Side-chain recognition between a minibinder and a DUF4143 domain

An arginine, with its long stem and positively charged tip, stands on a helix at the edge of a patch of leucines, isoleucines and methionines. This patch, on a DUF4143 domain-containing protein from Bacteroidales, is the site addressed here by a helical minibinder of 78 residues. All structures and all effects on binding described below are computed, and none has been measured.

Target sequence: VELTPLSAINYLKAASNAYIINKVPRYDIHGKRLLETNDKYYFEDLGLRNMLAGPNRTGDIEKVIENAVYLHLKNLGYKISVGTLPNGEIDFVAEKGGTSVYIQVAYLIADDKTMEREFGNLMKIQDNYPKYVISMNPMSRPQNYEGIKHMTLRQFLMSDNL

Starting binder sequence: MIPDLDESYRELEESMRRNSGGRASPRTISQRARLLLMLEVRQMVERGFDDADIRAAIEKVTDPEARESLLAIFEAAR

The predicted pose of the binder on its target:
């Protein structure tokens, strides 16, 4: 999630009173280096509950899903960053034990435009580390599209490795 | 068809507890399981499942905190 300076200050004030916030750096995927600019912030579970159902709910379910994916990756022991490509952004680069995993998050993959964005961005990555799209499409089991694994949020949260 | 939300909550919580490797407290695991069910209930509302059926399924959830959270998202989404 990207915040304006004023919005970020207000968010941090509210979060410091009730929630824990996690800071995530940006990573240049092809340059293989961390960047020192424009960090993202993710809430712990209580903060997400309030975003989803609280008095001032945003209605941005995709950002809540994205944050839940972050929390699970952290729980699995990954070092997490936001991936940067010349022509796009990857929601998560997760690193553990010298290997990387790339993850895109969406609420629903419901049309060709969304399909091209989520899967297309992952296909721009010039390595063979595992690539995932996580959504809430109704699927009974994970699917494969062009070597990219498509999982539901439930399937992802119930997994102990990628 | 609305799944058994009580069973779904317990299955998720058990899976996450088993997979945590000590990285998350029992409280954190329960909170995350409730969050997923909240998202699933919101999706049921948005996809037009019958309100009475959703409410009935929520009312069968035995964990009070889970039930409260699911009612909150149900009311917010409808």
């Amino acid at each position: 999630v990207e915040l304006t300076p004023l919005s970020a200050i207000n968010y941090l004030k509210a979060a410091s009173n009730a929630y824990i916030i996690n800071k995530v750096p940006r990573y240049d995927i092809h340059g293989k280096r961390l960047l020192e600019t424009n960090d993202k912030y993710y809430f712990e579970d209580l903060g997400l509950r309030n975003m989803l159902a609280g008095p001032n709910r945003t209605g941005d379910i995709e950002k809540v899903i994205e944050n839940a994916v972050y929390l699970h990756l952290k729980n699995l022991g990954y070092k997490i960053s936001v991936g940067t490509l010349p022509n796009g952004e990857i929601d998560f680069v997760a690193e553990k034990g010298g290997t990387s995993v790339y993850i895109q998050v969406a609420y629903l993959i419901a049309d060709d435009k969304t399909m091209e964005r989520e899967f297309g961005n992952l296909m721009k990555i010039q390595d063979n580390y595992p690539k995932y799209v996580i959504s809430m499409n109704p699927m009974s089991r994970p699917q494969n599209y062009e070597g990219i694994k498509h999982m539901t949020l439930r399937q992802f949260l119930m997994s102990d490795n990628l | 068809m609305i799944p058994d939300l009580d069973e779904s909550y317990r299955e998720l919580e058990e899976s996450m507890r088993r997979n945590s490797g000590g990285r998350a407290s029992p409280r954190t695991i329960s909170q995350r399981a409730r969050l997923l069910l909240m998202l699933e209930v919101r999706q049921m509302v948005e996809r037009g499942f019958d309100d009475a059926d959703i409410r009935a399924a929520i009312e069968k959830v035995t964990d009070p905190e889970a039930r409260e959270s699911l009612l909150a998202i149900f009311e917010a989404a409808r």

The arginine is the target's Arg154. The binder approaches the site mainly with its first and second helices, the loop between them, and its fourth helix. Each trial edits the binder and is compared with the working design, the best so far, which is initially the starting sequence.

The first trial, p.Ala76Tyr, enlarges a fourth-helix alanine that lies against the target's Arg57. Predicted binding is essentially unchanged. The tyrosine finds no lasting partner, so its ring apparently adds bulk without adding interface.

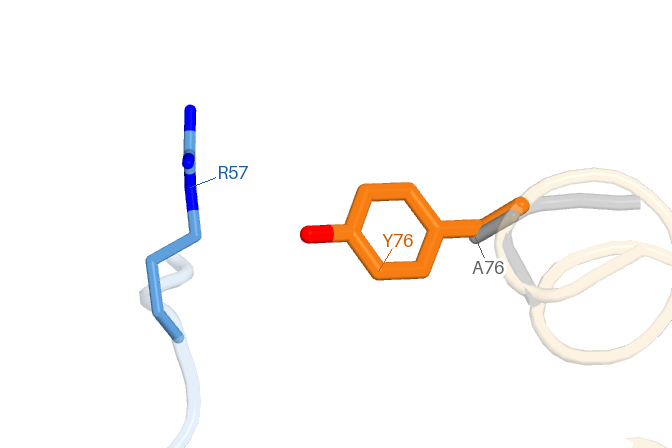
The p.Ala76Tyr edit near target Arg57, with the old binder laid onto the new pose, the old side chain gray, the new one orange and target residues blue. In every panel, a dashed line is a polar contact in that particular model; the text counts only contacts that most of the models share.

In p.Leu39Tyr/p.Glu40Trp, neighbors on the second helix change together. Leu39 nestles among the target's Leu52, Ile61, Val64, Ile65 and Met136, while Glu40 forms a salt bridge with Arg154. Computed binding goes down sharply, and the variant cannot be placed reliably on the target. Crowding of the hydrophobic patch and loss of the charge pair are both plausible causes.

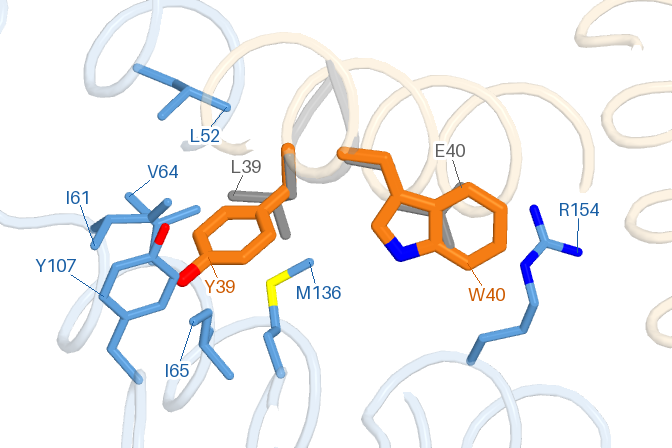
The p.Leu39Tyr/p.Glu40Trp variant laid onto the earlier pose, with target Leu52, Ile61, Val64, Ile65, Met136 and Arg154.

Also on the second helix, p.Arg32Asn shortens a residue that touches the target's Leu71 and pairs with its Asp45. The variant is expected to be a much weaker binder. Asn32 hydrogen-bonds to the target backbone at Glu44 and Leu46, and the whole binder shifts, so that its Leu12 and Ser15 lose their contacts with target Met158. A short polar group seems a poor substitute for arginine's long stem.

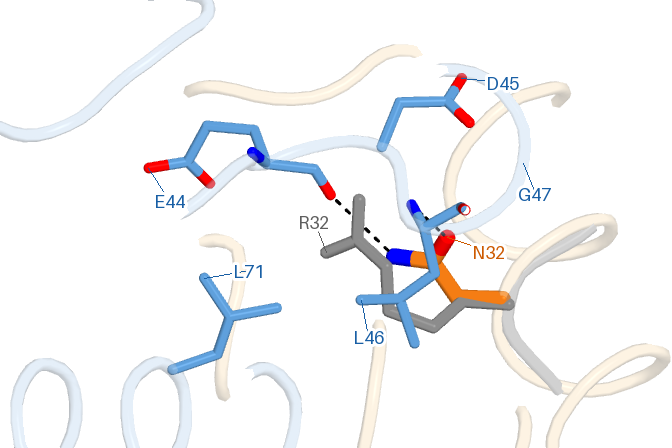
The p.Arg32Asn edit beside target Glu44, Asp45, Leu46 and Leu71, with the old binder laid onto the new pose.

The edit p.Met16Leu replaces a first-helix methionine that only grazes the target's Leu157. It is predicted to be neutral. Leucine brushes target His72 and Leu157 just as lightly, as might be expected of similar side chains at the margin of an interface.

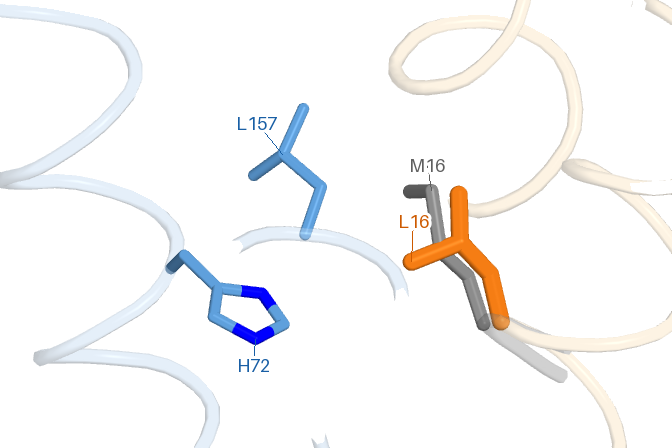
The p.Met16Leu edit with target His72 and Leu157.

With p.Leu37Tyr, an aromatic ring replaces a second-helix leucine in faint contact with the target's Arg154. Predicted binding is greatly reduced. The tyrosine rests against Arg154 and hydrogen-bonds to it, while the binder's Ser69 loses its bond to target Arg49. These changes do not readily explain so large a drop, and they show that a new hydrogen bond is no guarantee of improvement.

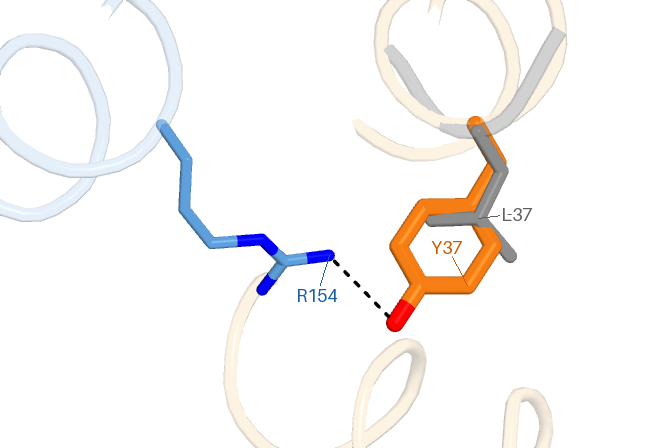
The p.Leu37Tyr edit with target Arg154.

In the binder's loop, p.Arg23Met removes the charge from a residue lying along the target's Asn75, Leu76 and Gly77. Computed binding stays about level. Methionine makes only glancing contact with Asn75 and Leu76, which suggests that the arginine contributes little at this stage.

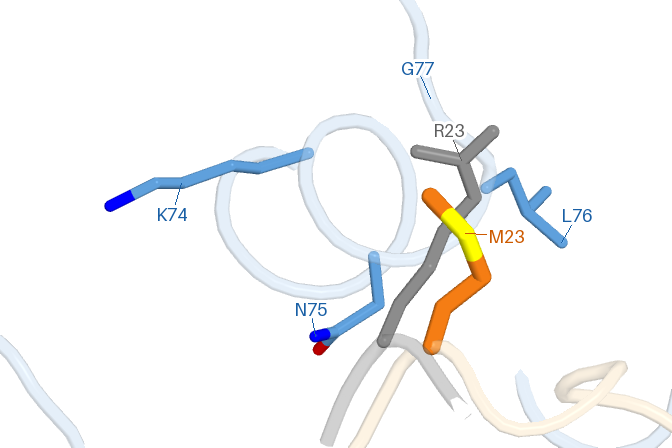
The p.Arg23Met edit with target Asn75, Leu76 and Gly77.

Nearby on the first helix, p.Ser20Thr adds a methyl group to a serine that scarcely reaches the target's Asn75. The edit is predicted to be beneficial, and the variant becomes the working design. Thr20 settles against Asn75, the binder's Met16 closes on target Leu157, and the backbone of binder Ser8 bonds to Arg154. The methyl probably fills a small gap and helps seat the helix, although binder Leu39 draws away from target Ile61 and Ile65.

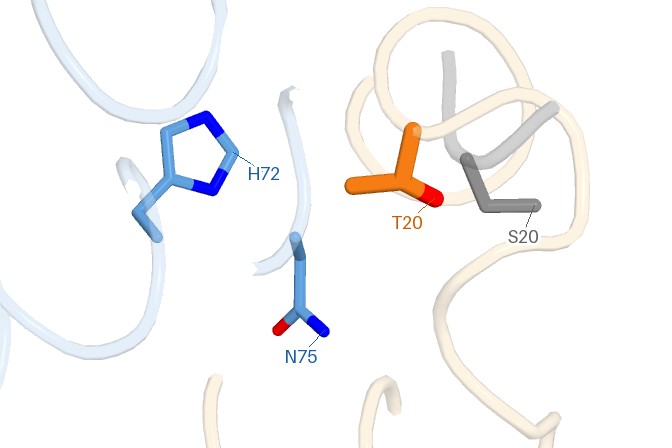
The p.Ser20Thr edit with target His72 and Asn75.

The trial p.Leu36Val/p.Ala76Gln alters two helices. Leu36, on the second, contacts the target's Leu153, Arg154 and Leu157, while Ala76 now only skims its Arg57. Computed binding goes up, and both edits join Thr20 in the working design. Val36 keeps Leu153 and Arg154 but releases Leu157, and Gln76 hydrogen-bonds to the target backbone at Met51 and Gly54. Elsewhere, the binder's Arg27 forms a salt bridge with target Asp45, and its Gln31 bonds to Asp45 and the backbone of Leu46. The smaller valine may let the helix settle, and glutamine's flexible amide may reach backbone groups that tyrosine did not, but neither edit can be credited alone.

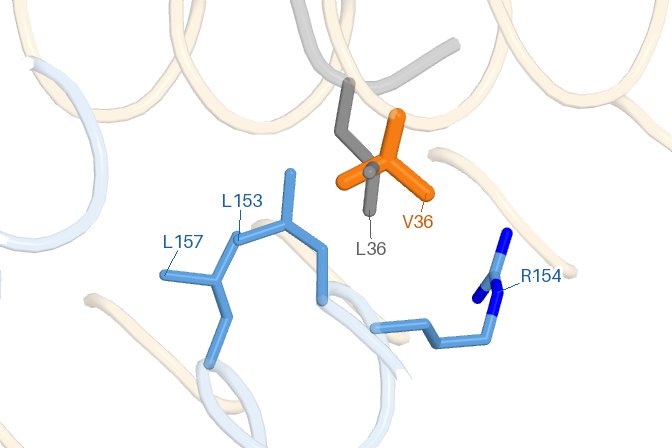
The p.Leu36Val edit with target Leu153, Arg154 and Leu157.

Next, p.Arg34Gln changes a second-helix arginine that leans on the target's Leu48. Predicted binding is reduced. Gln34 bonds to target Arg49 instead, while the binder's Arg27 and Gln31 lose their polar links to target Asp45 and Leu46. The arginine's contact with Leu48 may help hold this end of the helix in position.

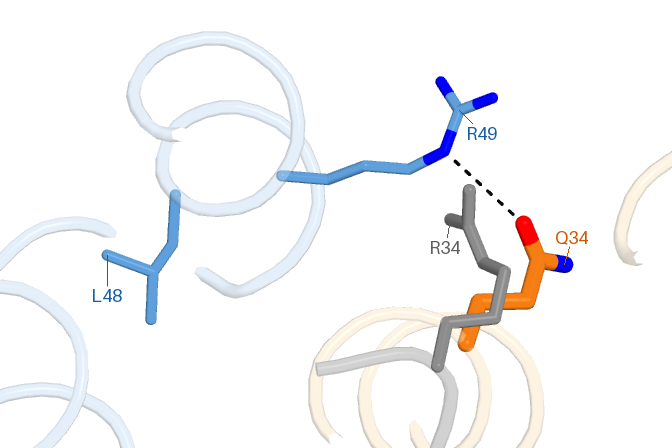
The p.Arg34Gln edit with target Leu48 and Arg49.

In p.Ser15Gln/p.Arg32Leu, the serine being replaced touches the target's Met158 and bonds to its backbone. Arg32, in the current pose, lies against target Leu71, His72 and Leu157 and hydrogen-bonds to His72 and Asn75. Together the edits are predicted to be neutral. Gln15 keeps the contact with Met158 without the hydrogen bond, and Leu32 sits against target Ala68 and Leu157. Nonpolar contact may be making up for the lost polar bonds.

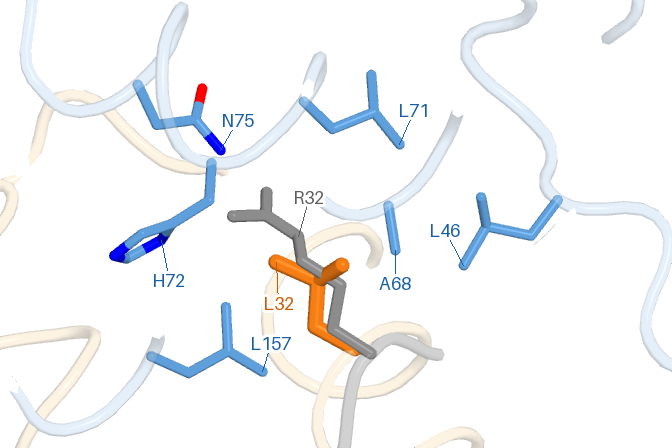
The p.Arg32Leu edit with target Ala68, Leu71, His72, Asn75 and Leu157.

Tried alone, p.Arg32Leu removes the same arginine from among the target's Leu71, His72, Asn75 and Leu157. The variant is expected to bind about as well as the working design. Leucine again finds Ala68 and Leu157, so a positive charge appears dispensable in this pose if a hydrocarbon surface takes its place. The comparison also suggests that glutamine at binder position 15 made little difference.

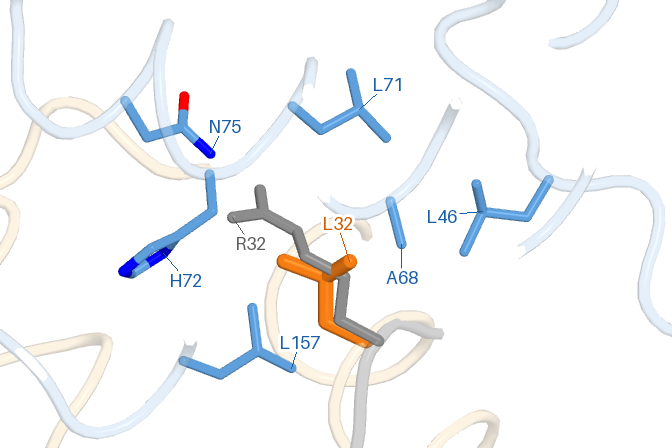
The p.Arg32Leu edit on its own, with target Ala68, Leu71, His72, Asn75 and Leu157.

The combination p.Met16Ile/p.Arg32Leu repeats that exchange and also replaces the methionine now resting on the target's His72 and Leu157. Predicted binding is practically unchanged. Ile16 retains only Leu157, and Leu32 sits as before. Binder position 16 seems tolerant of different medium-sized hydrophobic residues.

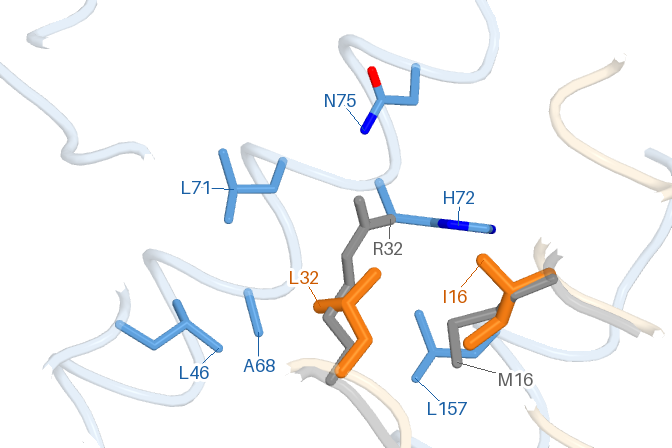
The p.Met16Ile/p.Arg32Leu edits with target Ala68, Leu71, His72, Asn75 and Leu157.

The edit p.Ser15Asn returns to the serine that bonds to the backbone of target Met158. Computed binding hardly moves. Asparagine touches Met158 without making the bond, and the binder's Asn19 takes it up, giving up its own bonds to target Leu157 and Ser159. The first helix apparently has interchangeable ways to engage this stretch of backbone.

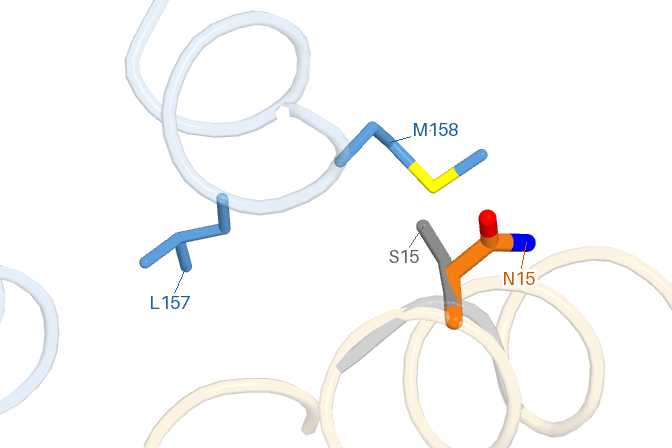
The p.Ser15Asn edit with target Leu157 and Met158.

Both side chains grow in p.Ala24Arg/p.Leu35Phe. Ala24, in the loop, touches the target's Asn75, while Leu35, on the second helix, is enclosed by target Leu48, Met51, Val64 and Leu153. The pair is predicted to be strongly deleterious. Arg24 hardly meets Asn75, and Phe35 keeps only Val64 of the old partners while gaining Leu52. The binder's Arg27 and Gln31 also lose their bonds to target Asp45 and Leu46. The ring may be too large for the pocket, though the loop edit could share the blame.

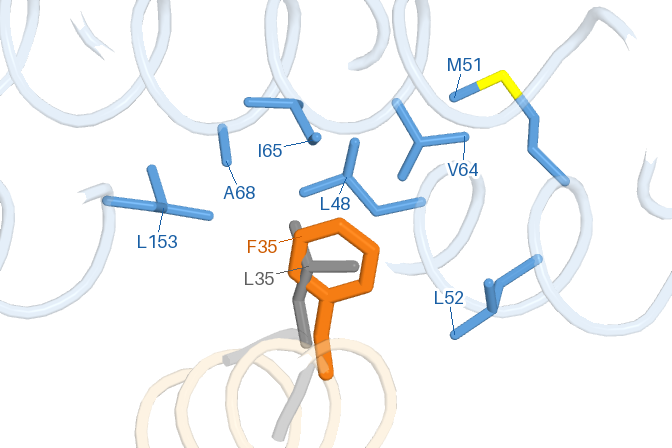
The p.Leu35Phe edit among target Leu48, Met51, Leu52, Val64 and Leu153.

With p.Leu35Arg, only the leucine surrounded by target Leu48, Met51, Val64 and Leu153 changes. Computed binding goes down steeply, and no dependable arrangement of the complex emerges. Burying a long, charged side chain among nonpolar ones is costly, and the pocket probably prefers something compact and hydrophobic.

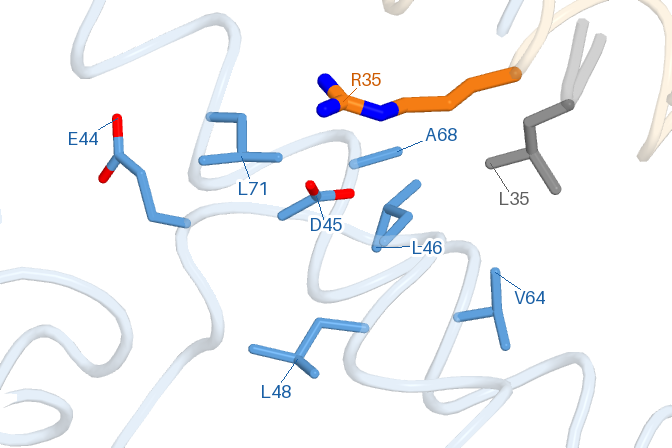
The p.Leu35Arg edit with target Asp45, Leu46, Leu48, Val64 and Ala68.

On the fourth helix, p.Ala72Gly removes a methyl group that contacts the target's Leu52. The effect is predicted to be neutral. Glycine only just reaches Leu52, the binder's Ile73 loses that contact, and its Gln76 loses the bond to target Gly54. These peripheral interactions seem individually to count for little.

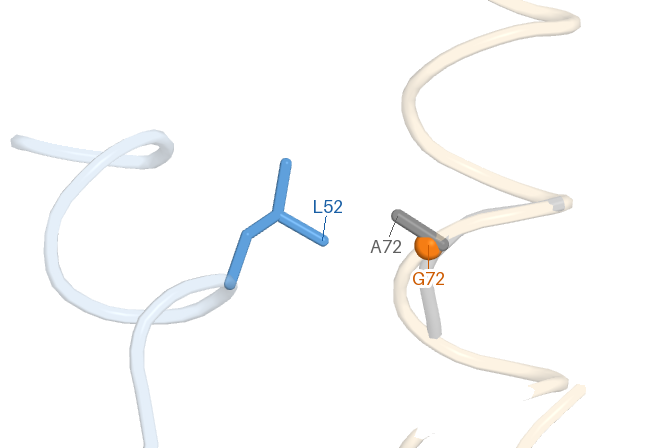
The p.Ala72Gly edit with target Leu52.

The trial p.Ala24Ser/p.Arg32Gln replaces the alanine against the target's Asn75 and the arginine that spans its Leu71, His72, Asn75 and Leu157. This variant is expected to be a weaker binder. Ser24 adds a hydrogen bond to Asn75, while Gln32 bonds to the backbone of target Ala68 and keeps only Leu157 of its former partners. Together with the asparagine and leucine results, this hints that position 32 needs more nonpolar surface than an amide offers, although the serine's effect is not isolated.

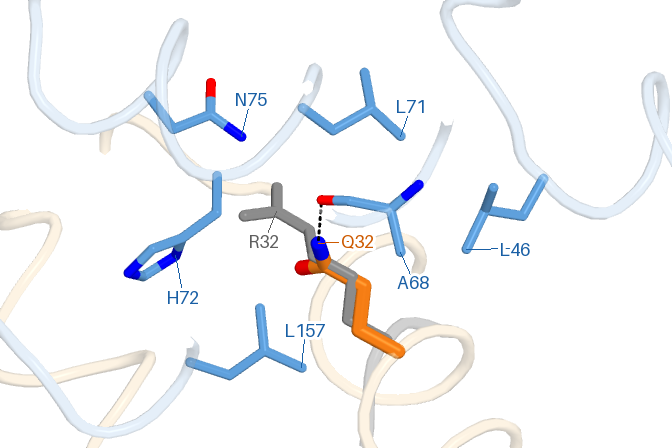
The p.Arg32Gln edit with target Ala68, Leu71, His72, Asn75 and Leu157.

The edit p.Arg23Phe revisits the loop arginine, which now hydrogen-bonds to the target backbone at Asn75 and Leu76 and lies near the like charge of target Lys96. Predicted binding is reduced. Phenylalanine makes only slight contact with Asn75, and the binder's Arg27 and Gln31 lose their bonds to target Asp45 and Leu46. Methionine was tolerated here in the starting design, so either the arginine matters more in the current pose or a rigid ring suits the loop less than a flexible chain.

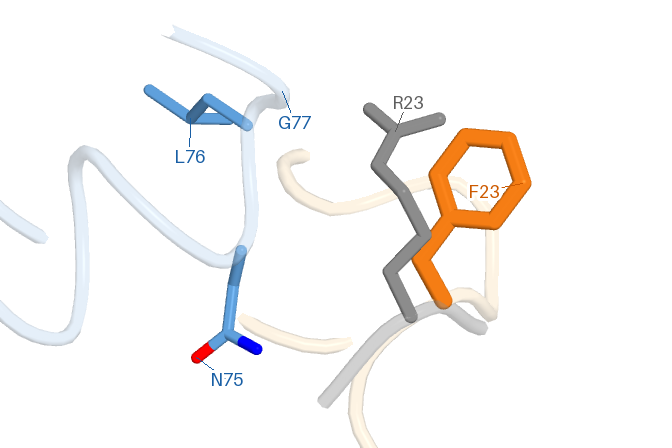
The p.Arg23Phe edit with target Asn75, Leu76 and Gly77.

Two charges are reversed in p.Glu11Arg/p.Glu40Lys. Glu11, on the first helix, touches the target's Met158, and Glu40 holds the salt bridge to Arg154. The variant is expected to be a far weaker binder, and it has no trustworthy bound structure. Repulsion between Lys40 and Arg154 is a likely cause, but Glu40 is never changed alone, so its role remains an inference.

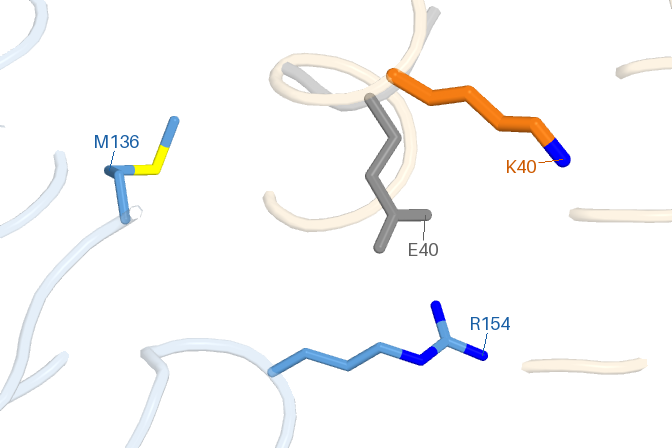
The p.Glu40Lys edit with target Met136 and Arg154.

The best design overall is p.Ser20Thr/p.Leu36Val/p.Ala76Gln. Its predicted binding is greatly improved over the start, and its interface is modelled with confidence.

Final binder sequence: MIPDLDESYRELEESMRRNTGGRASPRTISQRARLVLMLEVRQMVERGFDDADIRAAIEKVTDPEARESLLAIFEQAR

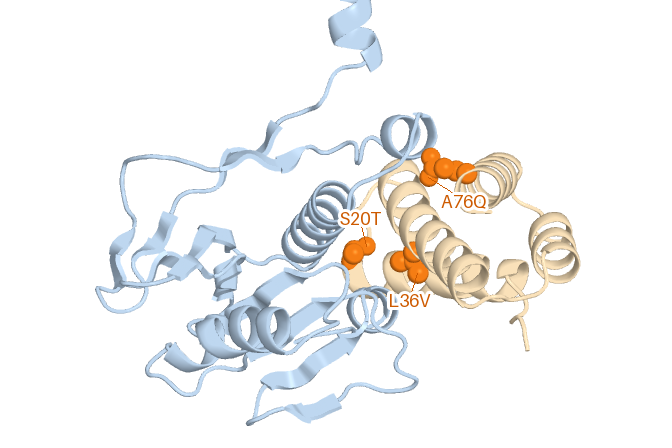
The final complex, with the target pale blue, the binder pale orange and the side chains that differ from the start as orange spheres.

The predictions favor a binder whose second helix presents aliphatic side chains to the target's hydrophobic patch. Binder Leu35 fits among target Leu48, Met51, Val64 and Leu153, Leu39 meets Ile61, Ile65 and Met136, and Val36 lies against Leu153 and Arg154. At the rim, they favor an acid at binder position 40 facing target Arg154, arginine at 34 over target Leu48, and arginine or leucine at 32. The binder's Arg27 and Gln31 engage target Asp45, its Thr20 and Arg23 hold Asn75, and its Gln76 reaches the target backbone at Met51 and Gly54. Binder positions 15, 16 and 72 allow some latitude.

The predictions argue against a charge at binder position 35, asparagine at 32, glutamine at 34, and aromatic rings at 23 or 37. Less certainly, because those edits came in pairs, they also disfavor rings at 35 or 39, glutamine at 32 and loss of the acid at 40. On this target they favor a close fit of modest side chains over added bulk, and give little reward for an extra hydrogen bond that comes at the expense of existing packing.